# Designing a minibinder against a Pseudomonas acetyltransferase

The target, a ribosomal protein N-acetylase from Pseudomonas: MVGTHTLRLSAPAPEWCKALQHALNVSFTVHCEFLPWAKPYTTEDEARSFLARAVDEFKSETGERRLFIVDDAAHAIIGCIGLKPRRRNRYVVGYWVNTEYSGKGYMRTALVALIKSMPGFTCYLSIASANVASQRLAEAAGFGLIRRCYQMPCLQPHEAQDTYLYRLK

The starting design, an 80-residue helical minibinder: MIKETAKELRKMFKAGKLQEIVKEYAKDQGVSEDEAYDQLEFEVNRILKNKAEDYKNFEDKLKNLSDEELEVLLEVIRRK

The predicted pose of the binder on its target:
């Protein structure tokens, strides 16, 4: 519980389709700087399909578990935390924030709470070297830098920058 | 430093000798073998990008790296 919103982590559900569409579309200009999957416009049908896939993946043993940070009163999505399962109780973590709710500590609070609920798991998080805000968020959530992964030298060198790999044990 | 050439790595991966490379990397980087495995897998997934989803596991990914991808792997894991 943080700020003026009652924050809840929700599994994917079709009722969030329009909220997801809005959150992605309003956030594109910020997301596209560091998130390669960002696209200029997400249609309602695309958001619906994404949520249907997210529901199926959440149920599977190996699929990504996406948890949406929601405000039920506003029927809004504040952000998303994705957990990709890996071997030996490991997750690769990803997240994005709806830019309308950025800078208010919501993602940090949700991430800390989620990790605290997962004792015995090792989590990895990778962040572009130029994305200082995300690095600070990871460190504030308790992640430690374990490797500087240098930019790919010959595949797509002109756009790449180093990637910092973080771990929380 | 990892001493193998790309051709030597390909032969080792095809022969199921991944753990030998993991041990060498762990010694070179001063990390446990579990951490070395995770770091190597992370780097291979970065090289493969969306193609990583085409393979069942890390060993399959290694066996299917192109010559260019093997050279990239060597380059990135040799950096300090």
């Amino acid at each position: 519980m943080v700020g003026t919103h009652t924050l809840r982590l929700s599994a994917p559900a079709p009722e969030w389709c329009k909220a997801l569409q809005h959150a992605l579309n309003v956030s594109f200009t910020v997301h596209c700087e560091f998130l390669p999957w960002a696209k200029p416009y997400t249609t309602e049908d695309e958001a619906r399909s994404f949520l249907a896939r997210a529901v199926d993946e959440f149920k599977s043993e190996t699929g990504e578990r996406r948890l949406f940070i929601v405000d039920d009163a506003a029927h809004a999505i504040i952000g998303c935390i994705g957990l990709k399962p890996r071997r030996r109780n490991r997750y690769v973590v990803g997240y994005w924030v709806n830019t309308e709710y950025s800078g208010k500590g919501y993602m940090r609070t949700a991430l800390v709470a989620l990790i605290k609920s997962m004792p015995g798991f090792t989590c990895y998080l990778s962040i572009a070297s130029a994305n200082v805000a995300s690095q600070r968020l990871a460190e504030a959530a308790g992640f430690g830098l374990i490797r500087r992964c240098y930019q790919m030298p010959c595949l797509q060198p002109h756009e790449a920058q180093d990637t910092y790999l973080y771990r929380l044990k | 430093m990892i001493k193998e050439t790309a051709k030597e790595l390909r032969k080792m991966f095809k022969a199921g000798k991944l753990q030998e490379i993991v041990k060498e990397y762990a010694k070179d980087q001063g990390v446990s073998e579990d951490e070395a495995y995770d770091q190597l897998e992370f780097e291979v997934n970065r090289i493969l990008k969306n193609k990583a989803e085409d393979y069942k596991n890390f060993e399959d990914k290694l066996k299917n790296l192109s010559d260019e991808e093997l050279e990239v792997l060597l380059e990135v894991i040799r950096r300090k």

The site combined a stretch of the target's β-strands, rich in arginine, with a loop running from Tyr150 to Cys154. The binder's helix 3 lay across the strands, where Asp34, Glu35, Asp38 and Glu43 formed salt bridges and Phe42 rested against uncharged side chains. Helix 5 and the C-terminal tail met the loop. All target residues named here are numbered 84 or higher, so lower numbers belong to the binder.

Every structure and binding outcome below was predicted by a computer model rather than measured.

## Outside the binding face

Round 1 introduced Met12Ile and Ser66Thr, and the modelled interface improved greatly. Neither position, one in helix 1 and the other in a loop, touched the target consistently before or after. Elsewhere, Ile47 reached the target's Leu155 and Val72 reached Met152, while Val72 and Glu75 left Pro153. The substitutions may have adjusted how the binder's helices sat together, but the contacts do not explain so large a gain. This design became the running best.

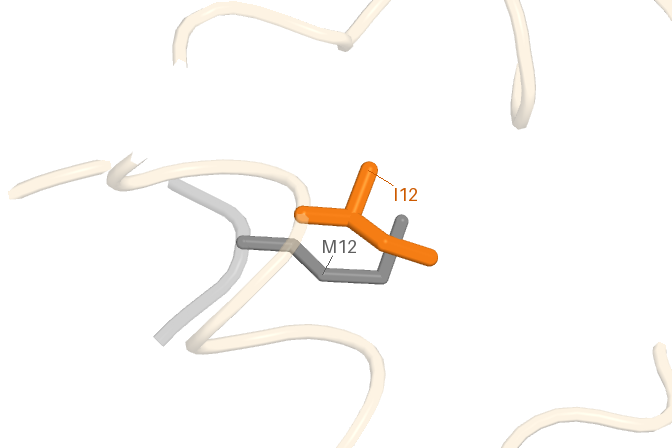
Met12Ile, with no target residue near enough to draw; close-ups show old side chains in gray, new ones in orange and target residues in blue. In every panel, a dashed line is a polar contact in that particular model; only those that persist from model to model count as bonds in the text.

## Helix 3 and the target's strands

Round 2 combined Asp34Tyr, Glu35Tyr, Tyr37Gln and Phe42Ile, all in helix 3. The modelled interface deteriorated sharply, and the binder could no longer be placed reliably. Asp34 and Glu35 had paired with the target's Arg88 and Arg167, Tyr37 had leaned on Arg87, and Phe42 had covered Ser126, Cys149, Thr163 and Leu165. Removing negative charge opposite the arginines was a plausible cause, though the other changes may have contributed.

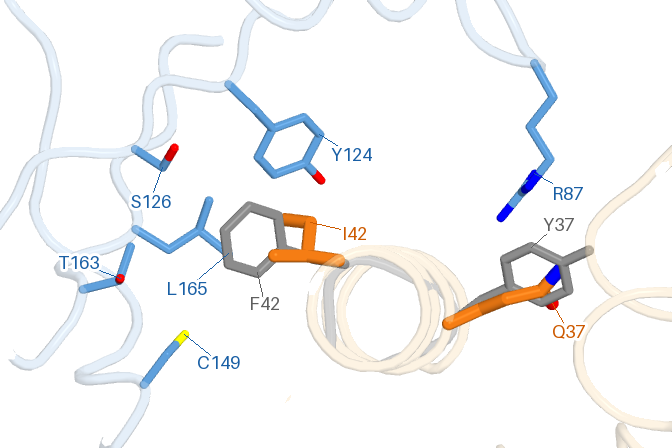
Phe42Ile and Tyr37Gln, overlaid on the earlier pose, with the target's Arg87, Ser126, Cys149, Thr163 and Leu165.

With Phe42His, Asn45Asp, Asn50His and Val76Leu in round 3, the modelled interface improved. Asp45 formed a salt bridge with the target's Arg86, where the neutral asparagine had made no lasting contact. In helix 5, Leu76 kept valine's backbone hydrogen bond to Arg147 and its contact with Met152, and the longer side chain also reached Tyr150. His42 retained only Leu165 from phenylalanine's patch, and position 50 stayed clear of the target. The added charge pair and nonpolar contact were likely contributors, although neither was tested alone. All four substitutions were carried forward.

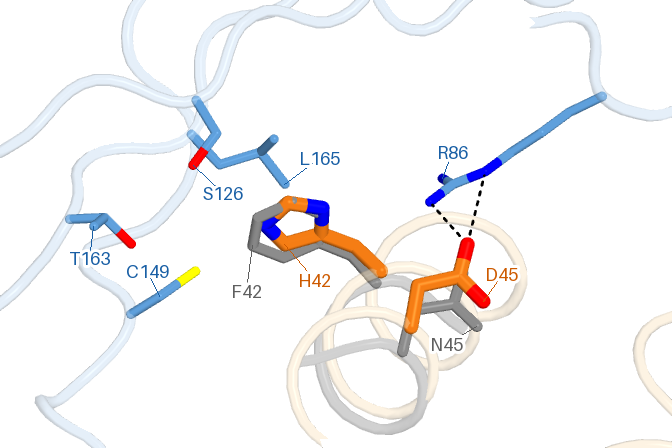
Phe42His and Asn45Asp beside the target's Arg86, Ser126, Cys149, Thr163 and Leu165.

Round 4 tried Asp38Asn, Glu41Leu, Phe58Gln and Leu76Arg, and the modelled interface deteriorated severely, leaving no trustworthy pose. Asp38 had paired with the target's Arg90 and hydrogen-bonded to Tyr124. Asparagine has nearly the same shape but cannot form a salt bridge. Glu41 had lain against Arg86, and Leu76 against Tyr150 and Met152. Losing acids and adding an arginine probably suited this positive surface poorly, while replacing Phe58, outside the interface, may have disturbed the fold.

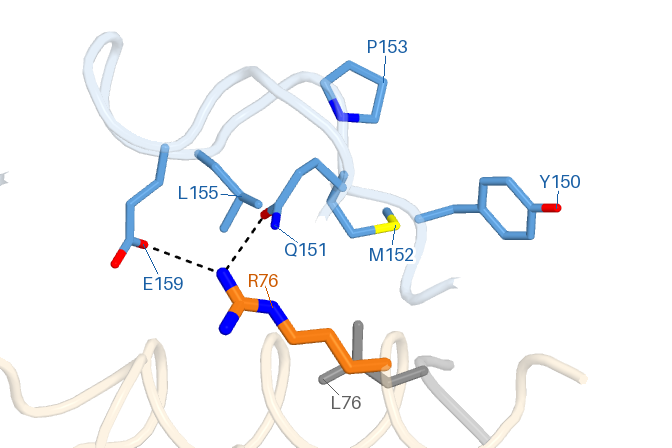
Leu76Arg near the target's Tyr150, Gln151, Met152 and Pro153.

## Charged side chains along helices 3 and 5

In round 5, Gln39Arg and Lys80Asp made the modelled interface deteriorate badly, with the binder's position left uncertain. Gln39 had rested against the target's Arg147, so an arginine there could have brought like charges together. The terminal Lys80 had hydrogen-bonded to Tyr150 through its backbone, which aspartate could also do in principle. That made position 39 the more obvious suspect, though not a proven one.

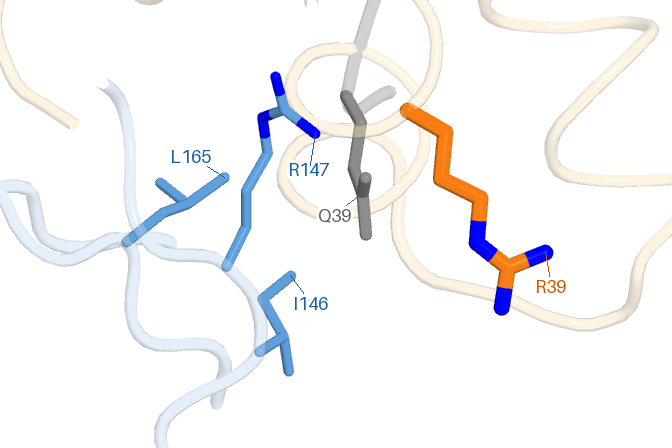
Gln39Arg, superimposed on the earlier pose, with the target's Ile146, Arg147 and Leu165.

Round 6 brought Asp34Val, Glu35Arg, Phe58Ile and Glu75Ile. The modelled interface deteriorated steeply, and no dependable binding mode emerged. Valine could not replace Asp34's salt bridge to the target's Arg88. Glu35 had engaged Tyr124 and Arg167, and reversing its charge probably turned attraction into repulsion. Glu75 had touched Pro153 and Phe58 had no regular target partner, but their share of the loss could not be separated.

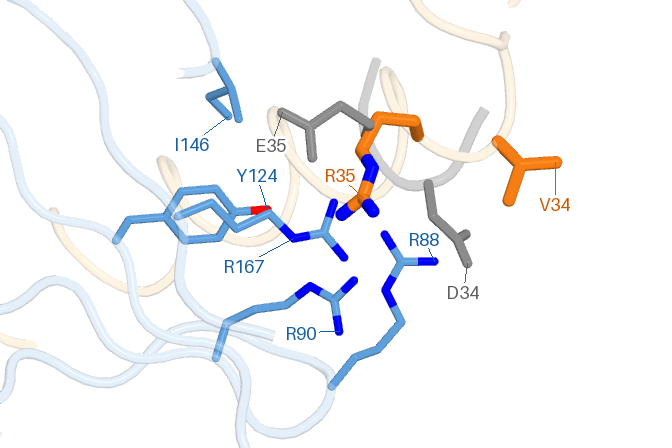
Asp34Val and Glu35Arg, laid onto the earlier pose, with the target's Arg88, Arg90, Tyr124 and Arg167.

Asp34Glu and Leu76Glu came in round 7, and the modelled interface deteriorated markedly. The longer Glu34 kept the salt bridge to the target's Arg88 and added one to Arg90. Glu76 preserved the backbone bond to Arg147 and still met Met152, but lost Tyr150, while Val72 and Glu75 slipped off Pro153. A carboxylate is costly to bury among nonpolar side chains, which suggests that even this arginine-rich target did not welcome acid everywhere.

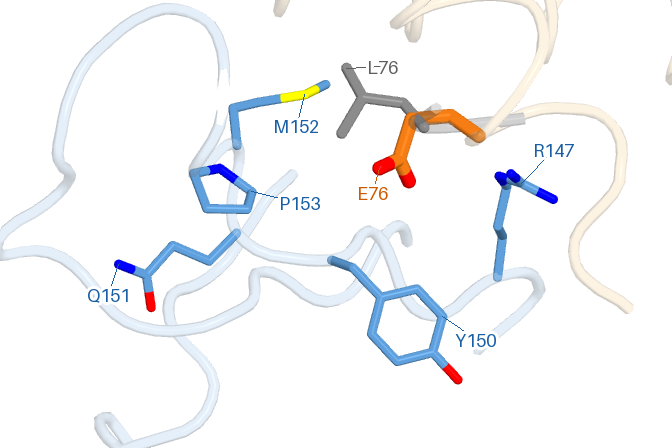
Leu76Glu with the target's Arg147, Tyr150, Met152 and Pro153.

Round 8 made the substitutions Glu35Asp, Glu43Arg, Lys49Met and Lys80Leu. Here the modelled interface deteriorated heavily, and the pose became unreliable. Glu43 had formed a salt bridge with the target's Arg147, which an arginine would be expected to repel. Asp35 kept its charge but had less reach toward Tyr124 and Arg167. Methionine could not reproduce Lys49's pairing with Glu159, and Lys80 had contributed a backbone bond to Tyr150.

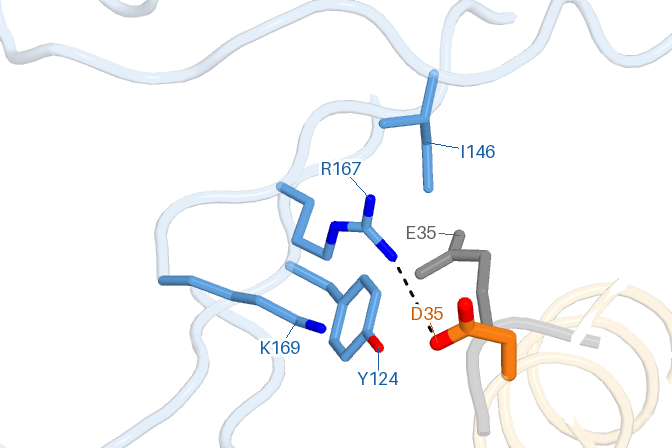
Glu35Asp near the target's Tyr124, Ile146, Arg167 and Lys169.

## From helix 3 to the target's Met152 loop

Round 9 tested Lys11Glu, Gln29His, His50Ile and Ala52Gly, and the modelled interface improved. Ile50, near the end of helix 3, settled against the target's Met152, giving that flexible, nonpolar side chain a partner that histidine had not provided. Positions 11 and 52 remained away from the target, and position 29 still only grazed Arg147.

Elsewhere, Asp54 gained a salt bridge to the target's Lys84, perhaps helped by the flexibility of Gly52 in the same loop. Lys49 lost Glu159, and Lys61 came near the like-charged Arg86. Ile50 offered the most direct explanation for the gain, but the four changes arrived together and all passed into the running best.

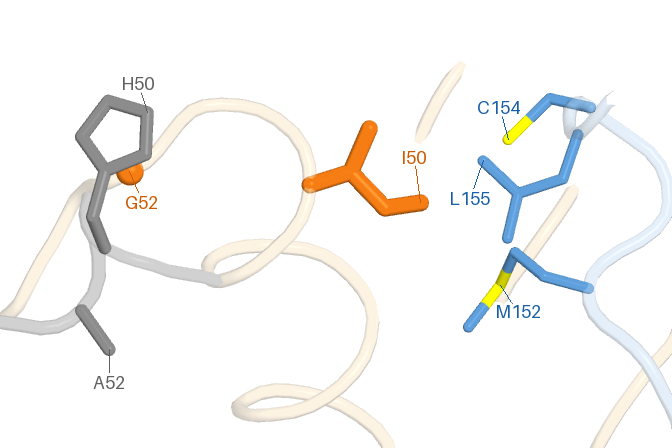
His50Ile and Ala52Gly, with the old binder laid onto the new pose, by the target's Met152, Cys154 and Leu155.

After His42Val, Glu43Tyr, Asp45His and Glu75Leu in round 10, the modelled interface deteriorated substantially. Tyr43 hydrogen-bonded to the target's Arg147 and His45 lay against Arg86, but both had replaced salt bridges. Val42 touched Tyr124 instead of Leu165, and Leu75 stayed with Pro153. The binder shifted, and Arg46 lost Cys149 and the Tyr150 backbone. Neutral contacts apparently did not hold helix 3 in place as the charge pairs had.

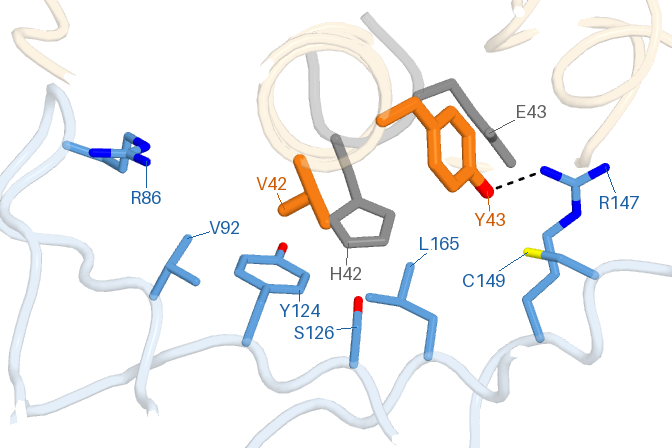
His42Val and Glu43Tyr among the target's Tyr124, Arg147, Cys149 and Leu165.

Round 11 combined Tyr37Leu, Glu43Phe, Glu71Arg and Arg79Glu, and the modelled interface deteriorated by a wide margin. Leu37 still met the target's Arg87, and position 71 stayed out of contact. Glu79 kept Tyr150 and added a backbone hydrogen bond to Arg147. Phe43 lay against Arg147 and Cys149 but had no charge to offer, and Asp54 lost Lys84. As in round 10, an aromatic ring seemed a poor replacement for glutamate at position 43.

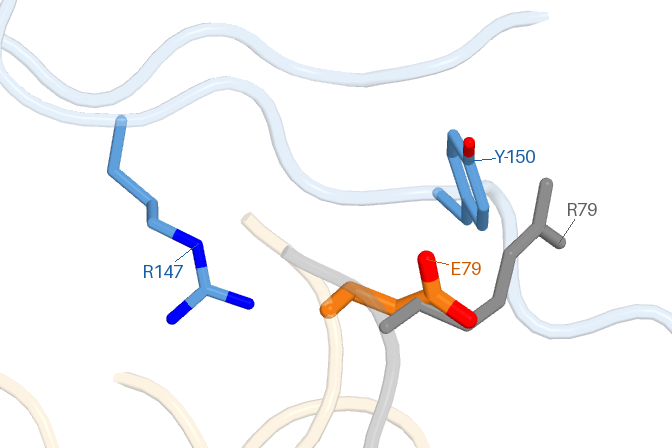
Arg79Glu beside the target's Arg147 and Tyr150.

Asp45Phe, Ile47Thr, Glu75Trp and Leu76Tyr followed in round 12, where the modelled interface deteriorated considerably. Tyr76 kept leucine's contacts and added hydrogen bonds to the target's Gln151 and the Met152 backbone, while Trp75 moved from Pro153 to Met152. However, Phe45 gave up Arg86, the smaller and more polar Thr47 lost Met152, and Asp34 parted from Arg87. The richer contacts at the loop apparently could not offset those losses along helix 3.

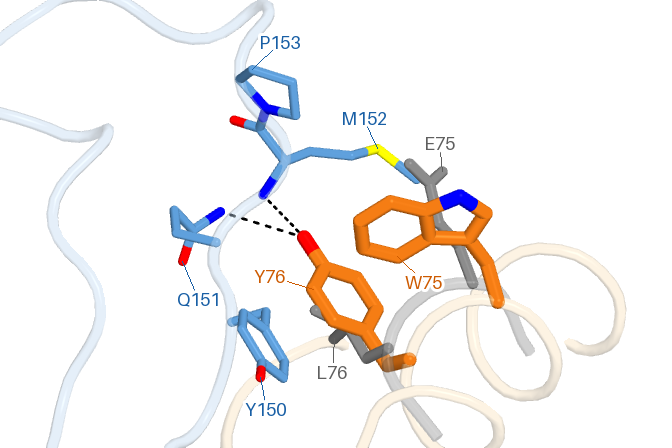
Leu76Tyr and Glu75Trp with the target's Tyr150, Gln151, Met152 and Pro153.

## Around the target's Cys149 and Tyr150

Round 13 changed the binder's tail through Arg79Leu and Lys80Gln. The modelled interface deteriorated drastically, and the complex lost any well-defined arrangement. Arg79 had lain against the target's Tyr150, a pairing that suits arginine's flat, charged end, while Lys80 had only brushed that residue. Such modest contacts did not account for the size of the loss.

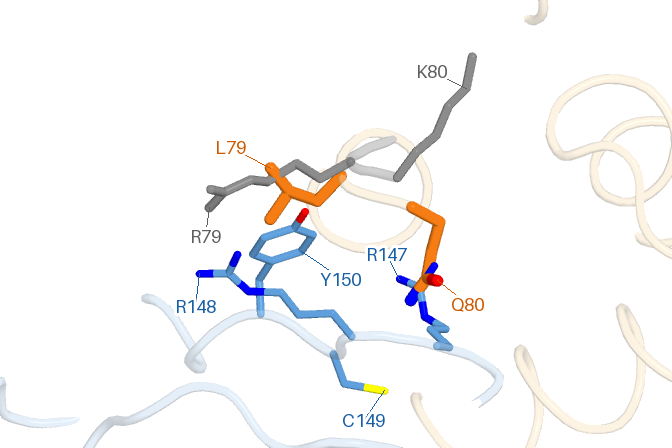
Arg79Leu and Lys80Gln, overlaid on the earlier pose, with the target's Arg147, Cys149 and Tyr150.

With Glu43Gln, Arg46Gln, Ile50Val and Arg79Phe in round 14, the modelled interface deteriorated sharply and yielded no credible pose. Glutamine kept Glu43's shape but removed the charge that had paired with the target's Arg147. Arg46 had stretched along Cys149 and Met152 and hydrogen-bonded to the Tyr150 backbone, a span that glutamine may have been too short to cover. Ile50 and Arg79 had touched Met152 and Tyr150 respectively, so every substitution altered an existing contact.

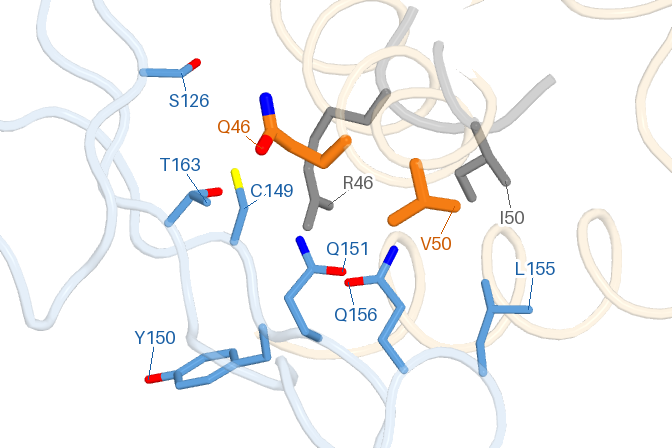
Arg46Gln and Ile50Val near the target's Cys149, Tyr150, Gln151 and Leu155.

Round 15 introduced Tyr37Gln, Asp38Tyr, His42Asn and Arg46Met, and the modelled interface deteriorated so far that the binder's placement was in doubt. Asp38 had bridged the target's Arg87 and Arg90 while hydrogen-bonding to Tyr124, a role that a bulky, neutral tyrosine was unlikely to fill. Methionine's side chain could not donate Arg46's hydrogen bond to Tyr150. The rings that had met Arg87 and Leu165, at positions 37 and 42, were also gone.

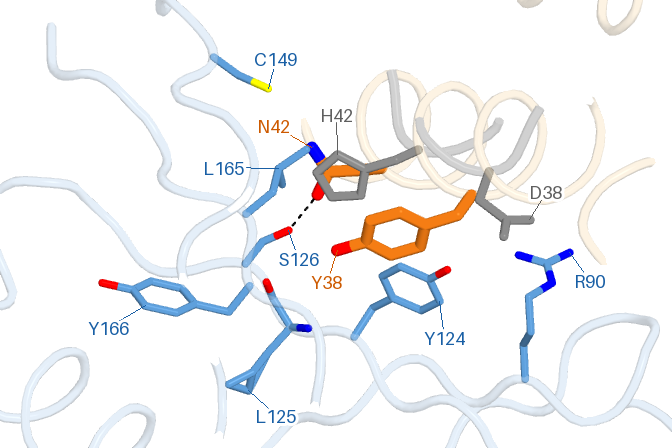
Asp38Tyr and His42Asn with the target's Arg90, Tyr124, Cys149 and Leu165.

In round 16, Ile47Ala and Leu76Pro caused the modelled interface to deteriorate. Both smaller side chains still touched the target's Met152, and Pro76 kept the backbone bond to Arg147, but it no longer reached Tyr150. Ile50 also lost Met152, and Glu75 lost Pro153. The nonpolar cluster around the loop had probably loosened, and proline may have distorted the end of helix 5.

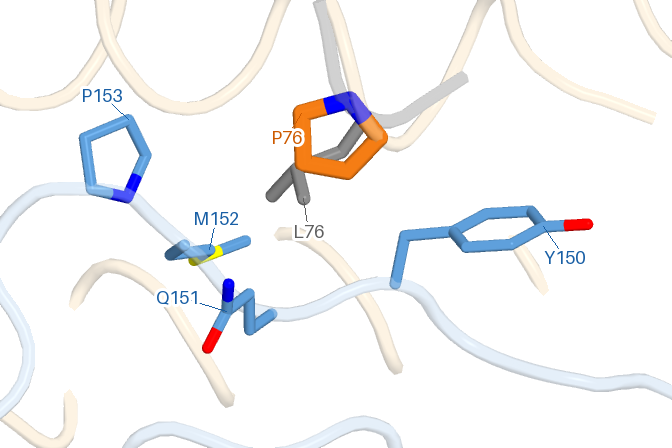
Leu76Pro against the target's Tyr150, Gln151, Met152 and Pro153.

## What this target wants from a binder

The best design overall came from round 9: MIKETAKELREIFKAGKLQEIVKEYAKDHGVSEDEAYDQLEHEVDRILKIKGEDYKNFEDKLKNLTDEELEVLLELIRRK

It carried Lys11Glu, Met12Ile, Gln29His, Phe42His, Asn45Asp, Asn50Ile, Ala52Gly, Ser66Thr and Val76Leu. Its modelled interface was confidently placed and greatly improved over the start.

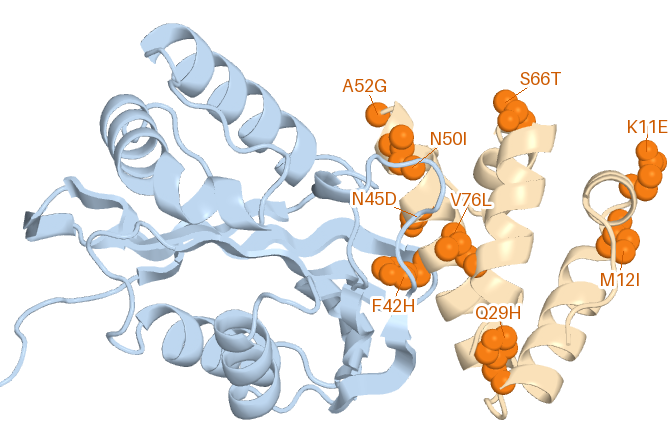
The final complex, with the target in pale blue, the binder in pale orange and side chains that differ from the start as orange spheres.

The predictions favored acids along helix 3, each facing target arginines: Asp34 with Arg87 and Arg88, Glu35 with Arg167, Asp38 with Arg87 and Arg90, Glu43 with Arg147, and Asp45 with Arg86. Glu35 and Asp38 also hydrogen-bonded to Tyr124. Between the acids, the binder's Tyr37 and His42 supplied rings for the target's Arg87 and Leu165.

At the target's loop, the predictions favored medium-sized aliphatic side chains, with Ile47, Ile50 and Leu76 around Met152 and Val72 against Pro153. They also favored keeping the long Arg46 and Arg79 beside Tyr150.

Designs fared worse in the model when they neutralized or reversed the helix 3 acids, put arginine opposite the target's Arg147, or placed a charged residue, tyrosine or proline at position 76. Every round changed several residues at once, so these preferences remain inferences from combinations, and whether any of the designs really binds is unknown.